# Mutating a minibinder against an archaeal amino-acid N-acetyltransferase

The starting design is a 76-residue minibinder with four helices and an extended N-terminal loop, which lies along its target, an archaeal amino-acid N-acetyltransferase. All structures and binding changes described here are computational predictions, unconfirmed by measurement.

Target sequence: MDIDIRKATQSDLKDIRTILSFYYLDTENVEINLPEFIVAQTNNKIIGCACLDLGDVVELRSIAILPSYRNRGAGSKLVYAILKRAQDLTDTVYLRTTSPVFFEKKGFVWLQNREKKIIWKDCVQCDKYDICRQTVMQKSF

Starting binder: SDDDLWFIGDGGIRKAFKGMTKEETKENIKKHVEDLIKNYPGVKTKELAKLFLKELMKYFPEDEDDIFDELIDELN

Modelled complex:
């Protein structure tokens, strides 16, 4: 299966929102942040996406792959492509994940719980902040 | 497998359920999964739904694990 990674265009907006909404991920700011999205494509079908959030810190966000296209390397291809862009923009990139082993193999390291506030302003204000099972990780270039 | 990434979470998941009770959360997710199975019938759709529920529960407090266990059991 040939999976191509490319920058998102306006014509991808609906497909990106569909993939993100399947996983209950944020769809409200996709259009505004579209220049920072990439997509995974096979046979003219969008099967995955990823985004680089260029805020106070640079964060990998909105990574999702359609369930039917798991175990085909799309996740690794998306992460490698987004990291190539990130290394040109910042010394350190961050993410939040429930899959820390996957990202350790990509060179990310775990951050301690107290450091979660570095990128989780909404988590500081969330009533579930201290019980969230996501891991905050960073990669330095 | 080690290279199998589904998705990574963000503030969106918690926003989707903000202000909901445990029972409202369970009902919302139940309807979401039922709609997906209805719209994409297939031999493996129920198995993928179970795997999705197992990933999604990681974004919730551990004392809410029972709603996910119940939803997974209902798919058997």

In the binder's loop, L5 rests against target F102 and F103, while W6 and I8 form backbone hydrogen bonds with target I65 and I63. Binder D10 makes a salt bridge with target R61. The first three helices gather around target F22, Y23 and Y24, and the stretch from binder M57 to D65 meets target T98, K128, I131, R133 and Q134. Each candidate is made from the best design so far and compared with it.

Candidate 1. The L5D+E62P variant's predicted grip on the target is looser than before. Binder L5 lies against target F102 and F103, whereas aspartate leaves these rings for a salt bridge with target R70. Binder P62 still touches target R133, as glutamate did. Lost hydrophobic contact is a plausible cost, along with the backbone hydrogen bonds that binder W6 and I13 give up, but the proline may also contribute. The starting design is retained.

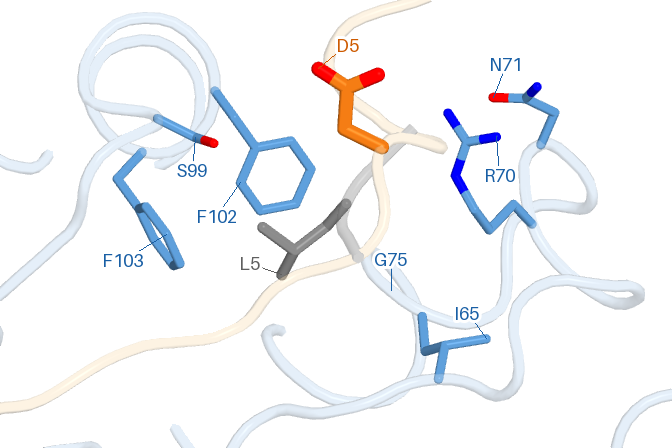
L5D near target R70, F102 and F103, with the old side chain gray, the new one orange and target residues blue. Only one of the repeated predictions is pictured each time, with dashes for its possible hydrogen bonds; some don't hold up in repeat predictions, and the text doesn't count them.

Candidate 2. For Y59N, the calculation gives tighter binding to the target. Binder Y59 hydrogen-bonds to target T98 and leans on Q134, while the smaller asparagine only grazes T98. Elsewhere, binder D4 gains a hydrogen bond to target S76, and binder W6 to target Y23 and I65. Removing the bulky ring may let the binder settle better, although the local contacts do not explain the gain. Y59N is carried forward.

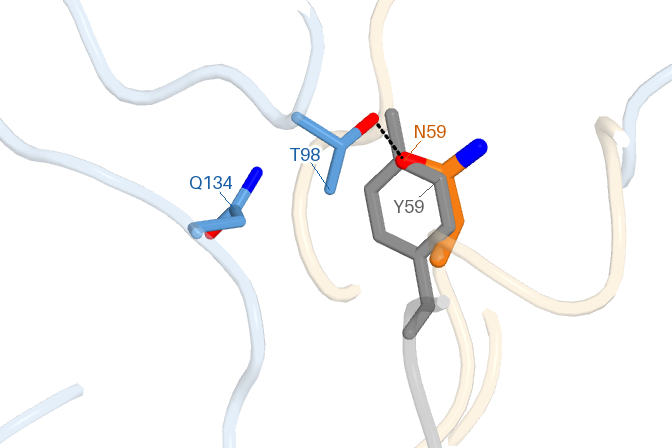
Y59N beside target T98 and Q134.

Candidate 3. If the binder is given L56D, it is predicted to bind the target far worse. Binder L56, in the third helix, sits against the ring of target Y24. With aspartate there, the complex cannot be modelled reliably, so no new contacts can be described. Burying a charge in a hydrophobic site is probably costly, and aspartate also suits helices poorly. Leucine stays.

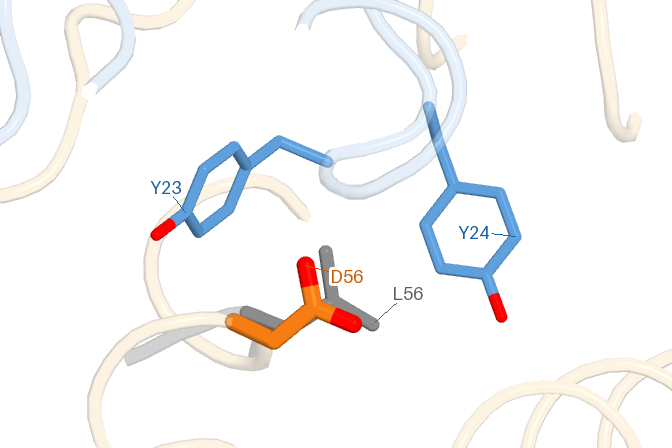
L56D with target Y23 and Y24.

Candidate 4. Relative to the best design so far, G9N+F52L makes a better predicted binder. Binder N9 keeps the backbone hydrogen bond that glycine made to target Q134 and adds side-chain contact with it. Binder L52 holds target Y23 but gives up the phenylalanine's contact with F22. Binder D3 also trades a salt bridge with target K105 for backbone contacts around target N71 to G75. The contributions cannot be separated, and both mutations join Y59N in the best design so far.

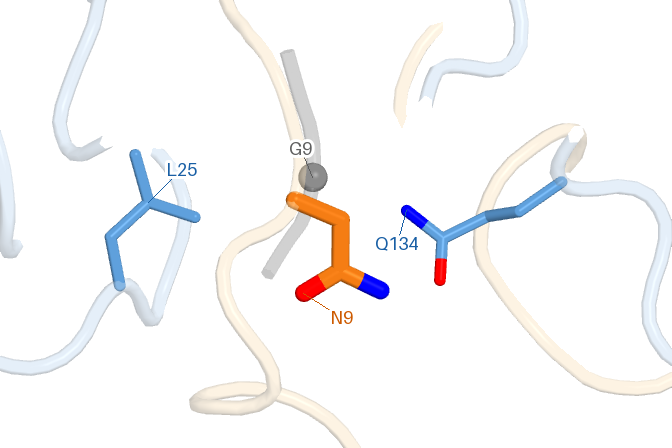
G9N next to target L25 and Q134.

Candidate 5. The A16K variant's modelled hold on the target is looser than before. Alanine, in the binder's first helix, only brushes target Y24, and lysine makes fuller contact with it. Binder D3, however, loses its bonds to target G75 and S76. A long, charged side chain may fit awkwardly by this ring, though the contacts give no clear cause. Alanine is kept.

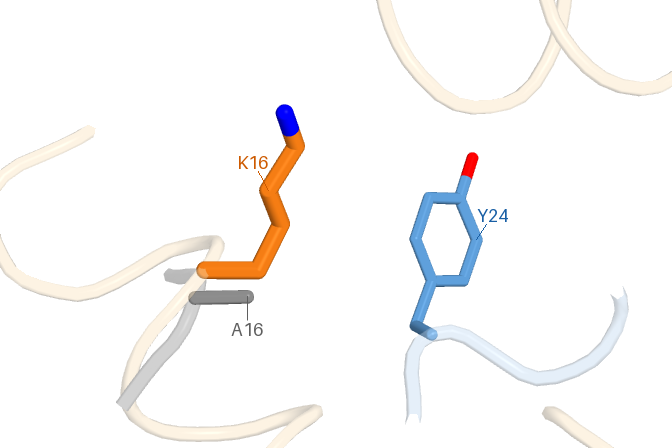
A16K beside target Y24.

Candidate 6. The computed result for N28E+L52F is essentially unaltered binding. Binder E28 preserves the asparagine's hydrogen bond to target Y24 and also rests against it, while binder F52 regains target F22 alongside Y23. Both changes may be tolerated, or they may offset each other. Binder D3 loses contacts with target G73 and G75 here too, so such losses need not signal weaker predicted binding. Neither mutation is adopted.

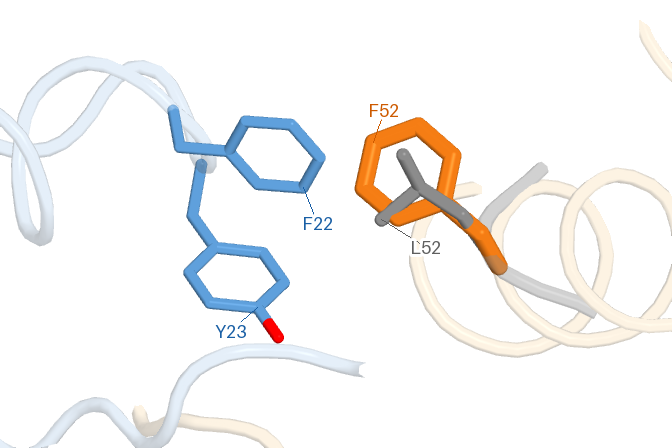
L52F with target F22 and Y23.

Candidate 7. Given I8A+M57K, the binder is expected to bind much worse. Binder I8 reaches target R61, I63 and F103. Alanine keeps the backbone pairing with I63 but no longer reaches R61, and neighbouring binder N9 loses its hydrogen bond to target Q134. Binder K57 retains the methionine's backbone bond to target R133. An underfilled site at position 8 is a likely cause, although the lysine could matter too. Both are discarded.

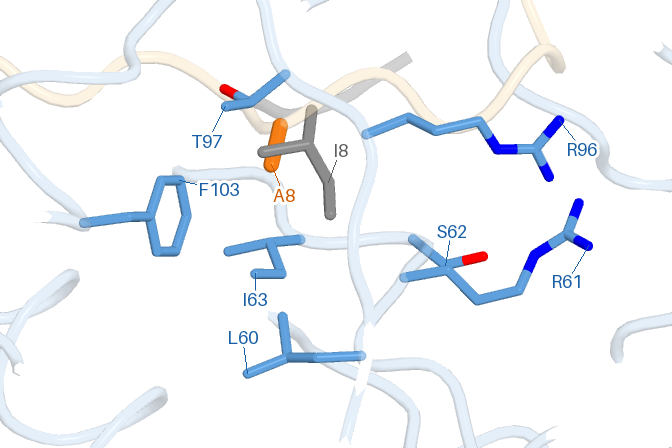
I8A among target R61, I63 and F103.

Candidate 8. Compared with the best design so far, W6F+I8A yields a far poorer predicted binder. Binder F6 touches target Y23, P67 and R70 and pairs with the I65 backbone, just as tryptophan does. Binder A8 now misses both target R61 and F103. Since I8A recurs with a different partner, suspicion falls on the shortened side chain, without clearing W6F. The design is left unchanged.

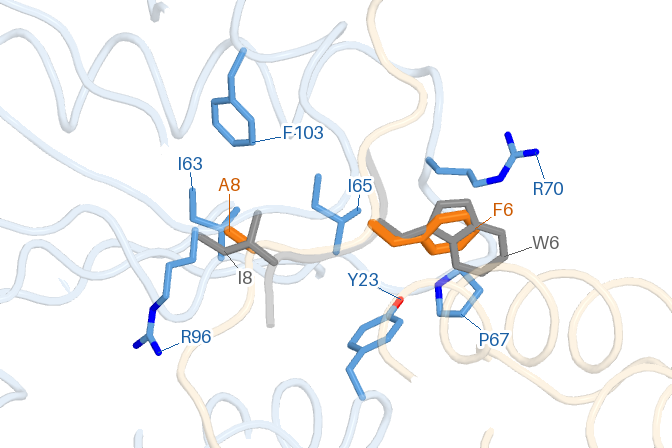
W6F+I8A with target Y23, I63, P67, R70 and F103.

Candidate 9. The D10F+L48F variant's predicted grip is far looser than before. In the best design so far, binder D10 forms a salt bridge with target R61 and hydrogen bonds involving target D26 and R96. Phenylalanine makes none of these and only skims the surface. Binder F48 keeps the leucine's contact with target P67 but loses S68. The broken polar network is the more evident explanation, though not an isolated one. Neither mutation is kept.

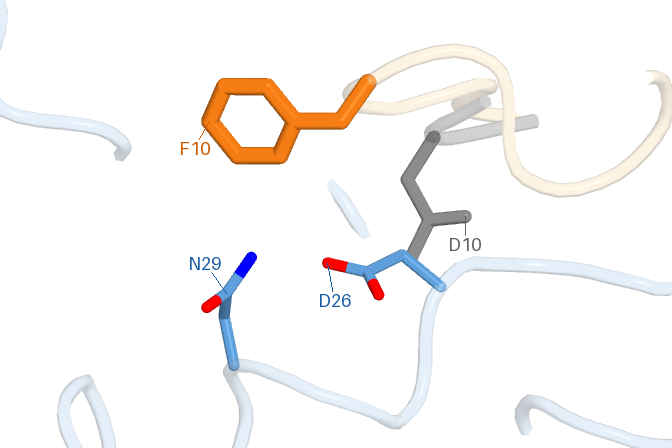
D10F near target D26 and N29, with the old binder laid onto the new pose.

Candidate 10. For D10F+I13F, the model gives much weaker binding. Binder F10 again forfeits the aspartate's polar bonds, this time lying against target Q134. Binder I13 both touches target Y24 and pairs with its backbone, whereas F13 hardly meets it. Binder R14 also comes near the like charge of target K128. The two rings seem to disturb this stretch, and both are rejected.

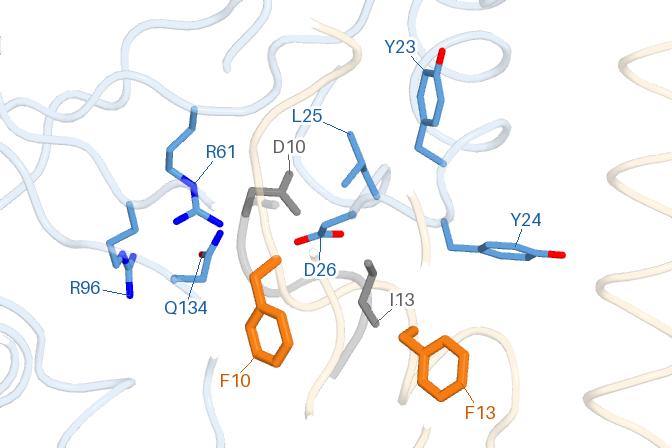
D10F+I13F with target Y24, D26, R61, R96 and Q134.

Candidate 11. If the binder receives N9T+N28H, it will likely bind far worse. Binder T9 hydrogen-bonds to target Q134 but lacks the asparagine's backbone bond and close fit. Binder H28 keeps the hydrogen bond to target Y24 and adds contact with it, much as glutamate did. Threonine's branching may strain the loop, but these modest contact changes do not explain so large an effect. Both asparagines stay.

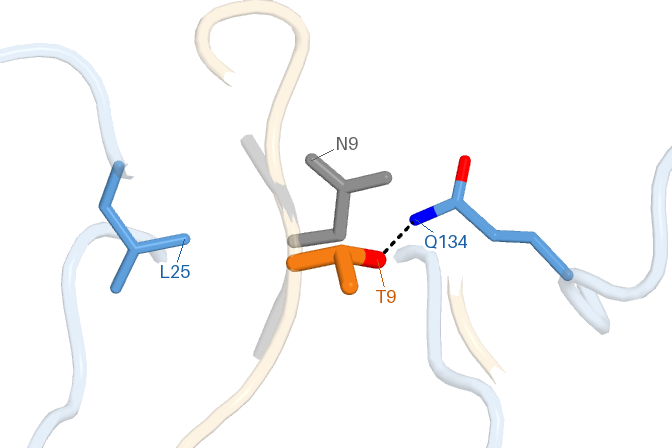
N9T beside target L25 and Q134.

Candidate 12. Against the best design so far, N9L+L36Q makes a much poorer binder in the prediction. Binder L9 still touches target Q134 but loses the backbone hydrogen bond that both glycine and asparagine made. Binder Q36 still meets target F22, now placing a polar amide where leucine offered a hydrophobic surface. Either change could be responsible, and neither is carried forward.

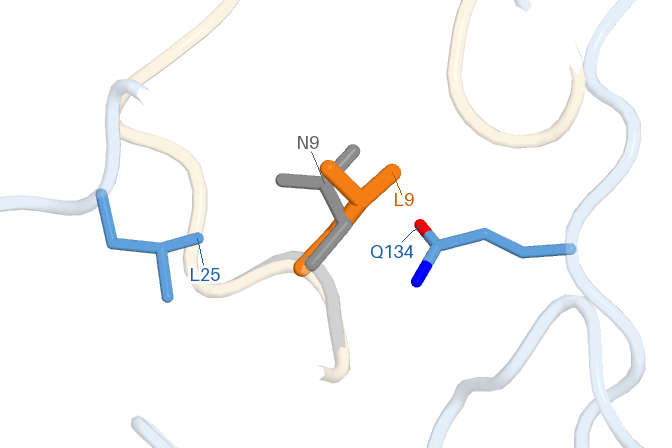
N9L near target L25 and Q134.

Candidate 13. The M57E+D65W variant's computed hold is much looser than before. Binder M57 bonds to target R133 through its backbone, and glutamate makes no lasting contact with the target. Binder W65 lies against the same arginine but cannot form the aspartate's salt bridge. Losing these polar links to R133 plausibly explains the result, so the earlier residues remain.

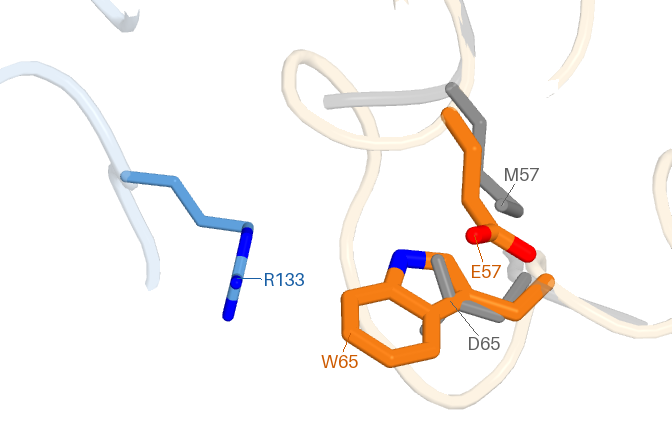
M57E+D65W around target R133.

Candidate 14. The prediction for I8V+L52F is weaker binding. Binder V8 keeps target I63 and F103 but falls short of R61, and binder D10 loses its salt bridge to that arginine. Binder F52 again adds target F22. Because L52F appeared in candidate 6 without a net cost, valine is the likelier cause, even though it is only one carbon smaller than isoleucine. The pair is dropped.

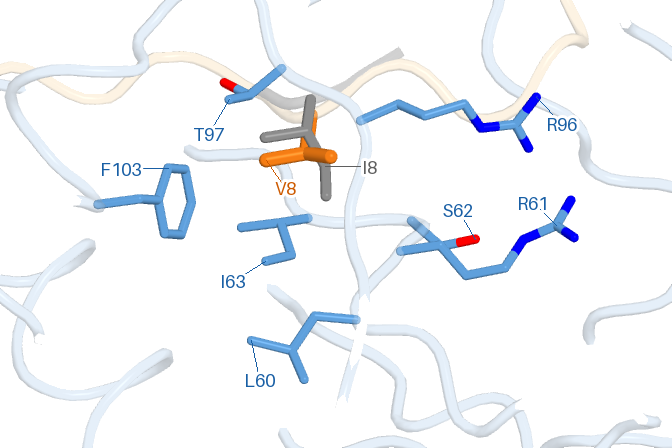
I8V with target R61, I63 and F103.

Candidate 15. With L5F+L56M, the binder is expected to bind worse. Binder F5 keeps target F102 and F103 but exchanges the leucine's contact with I65 for I63 and G75, while binder D3 loses its hold on G75. Binder M56 touches target Y24 but, unlike leucine, misses Y23. Both replacements are hydrophobic, which suggests that shape matters at one or both sites. The leucines are retained.

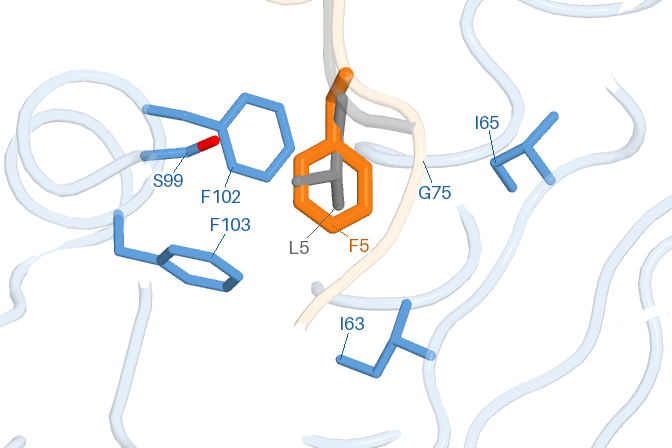
L5F among target I63, I65, G75, F102 and F103.

Candidate 16. Relative to the best design so far, F17Q makes a far poorer predicted binder. Glutamine in the binder's first helix still touches target Y24, as phenylalanine does. However, binder I13 loses its backbone pairing with Y24, and binder R14 its salt bridge with target D127. The aromatic ring probably helps position this helix in a way a flexible amide cannot. Phenylalanine stays.

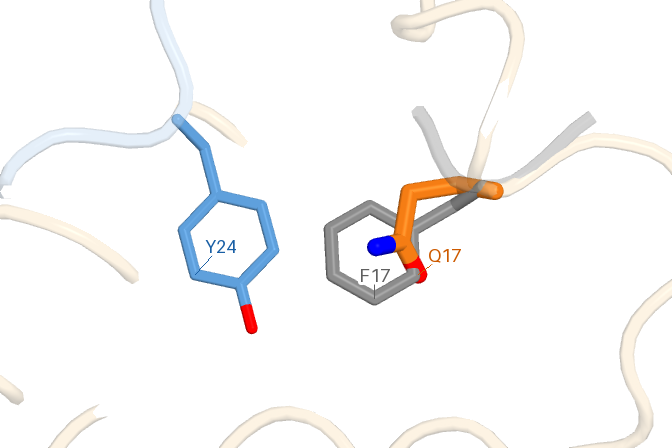
F17Q beside target Y24.

Candidate 17. The D65P variant's modelled grip is far looser than before. Binder D65, in the fourth helix, forms a salt bridge with target R133, whereas proline has no persistent target contact. Proline may distort the helix as well, but the tryptophan in candidate 13 also removed this charge, so the salt bridge is a plausible common factor. Aspartate is kept.

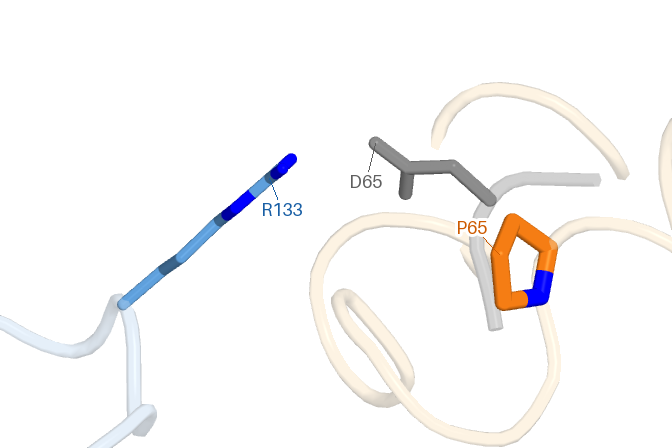
D65P near target R133.

Candidate 18. For I8V+R14Q, the computed outcome is weaker binding. Binder V8 again misses target R61, despite an added backbone bond to S62. Binder Q14 keeps target C126 but loses the arginine's contact with K128 and its salt bridge to D127. Either loss could account for the change, and neither mutation is adopted.

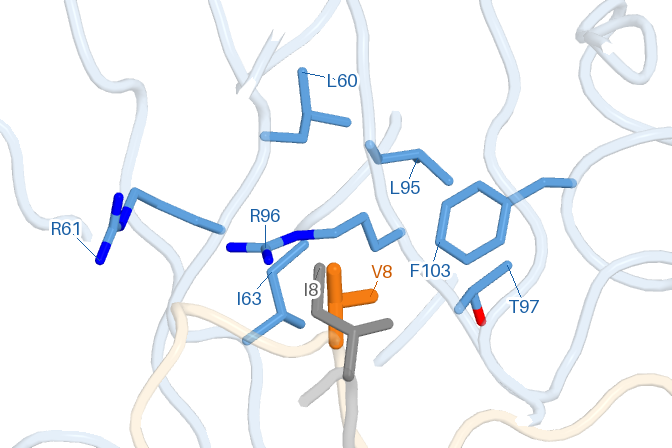
I8V near target R61, I63 and F103.

The best design overall is candidate 4, which carries G9N+F52L+Y59N and is predicted to bind far better than the starting design. Its interface is modelled with confidence, and in this model binder N59 does hydrogen-bond to target T98.

Final binder: SDDDLWFINDGGIRKAFKGMTKEETKENIKKHVEDLIKNYPGVKTKELAKLLLKELMKNFPEDEDDIFDELIDELN

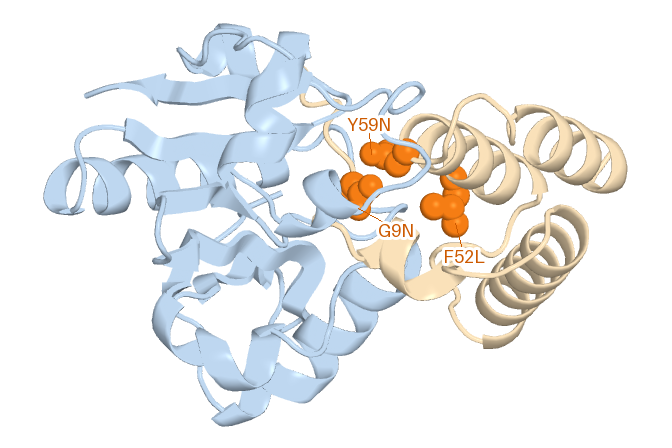
The whole final complex, with the target pale blue, the binder pale orange and side chains that differ from the start as orange spheres.

The predictions favor a binder loop that pairs with the backbone of target I63 and I65 and presents well-fitted hydrophobic side chains: leucine at 5, tryptophan at 6 and isoleucine at 8. Every candidate that shortens position 8 fares worse, though each carries a second mutation. Around target F22, Y23 and Y24, they favor binder F17 and L56, which have the clearest single-mutation evidence, together with I13, L36 and a small residue at 16. Position 52 appears to accept leucine or phenylalanine.

Among polar contacts, the models favor binder D10 facing target R61, D65 facing R133, and perhaps R14 facing D127. They prefer asparagine to tyrosine at binder position 59, and support asparagine at 9 with its backbone bond to target Q134. They argue against putting charged or polar residues in the hydrophobic sites, and against replacing the salt-bridging aspartates with aromatic rings or proline.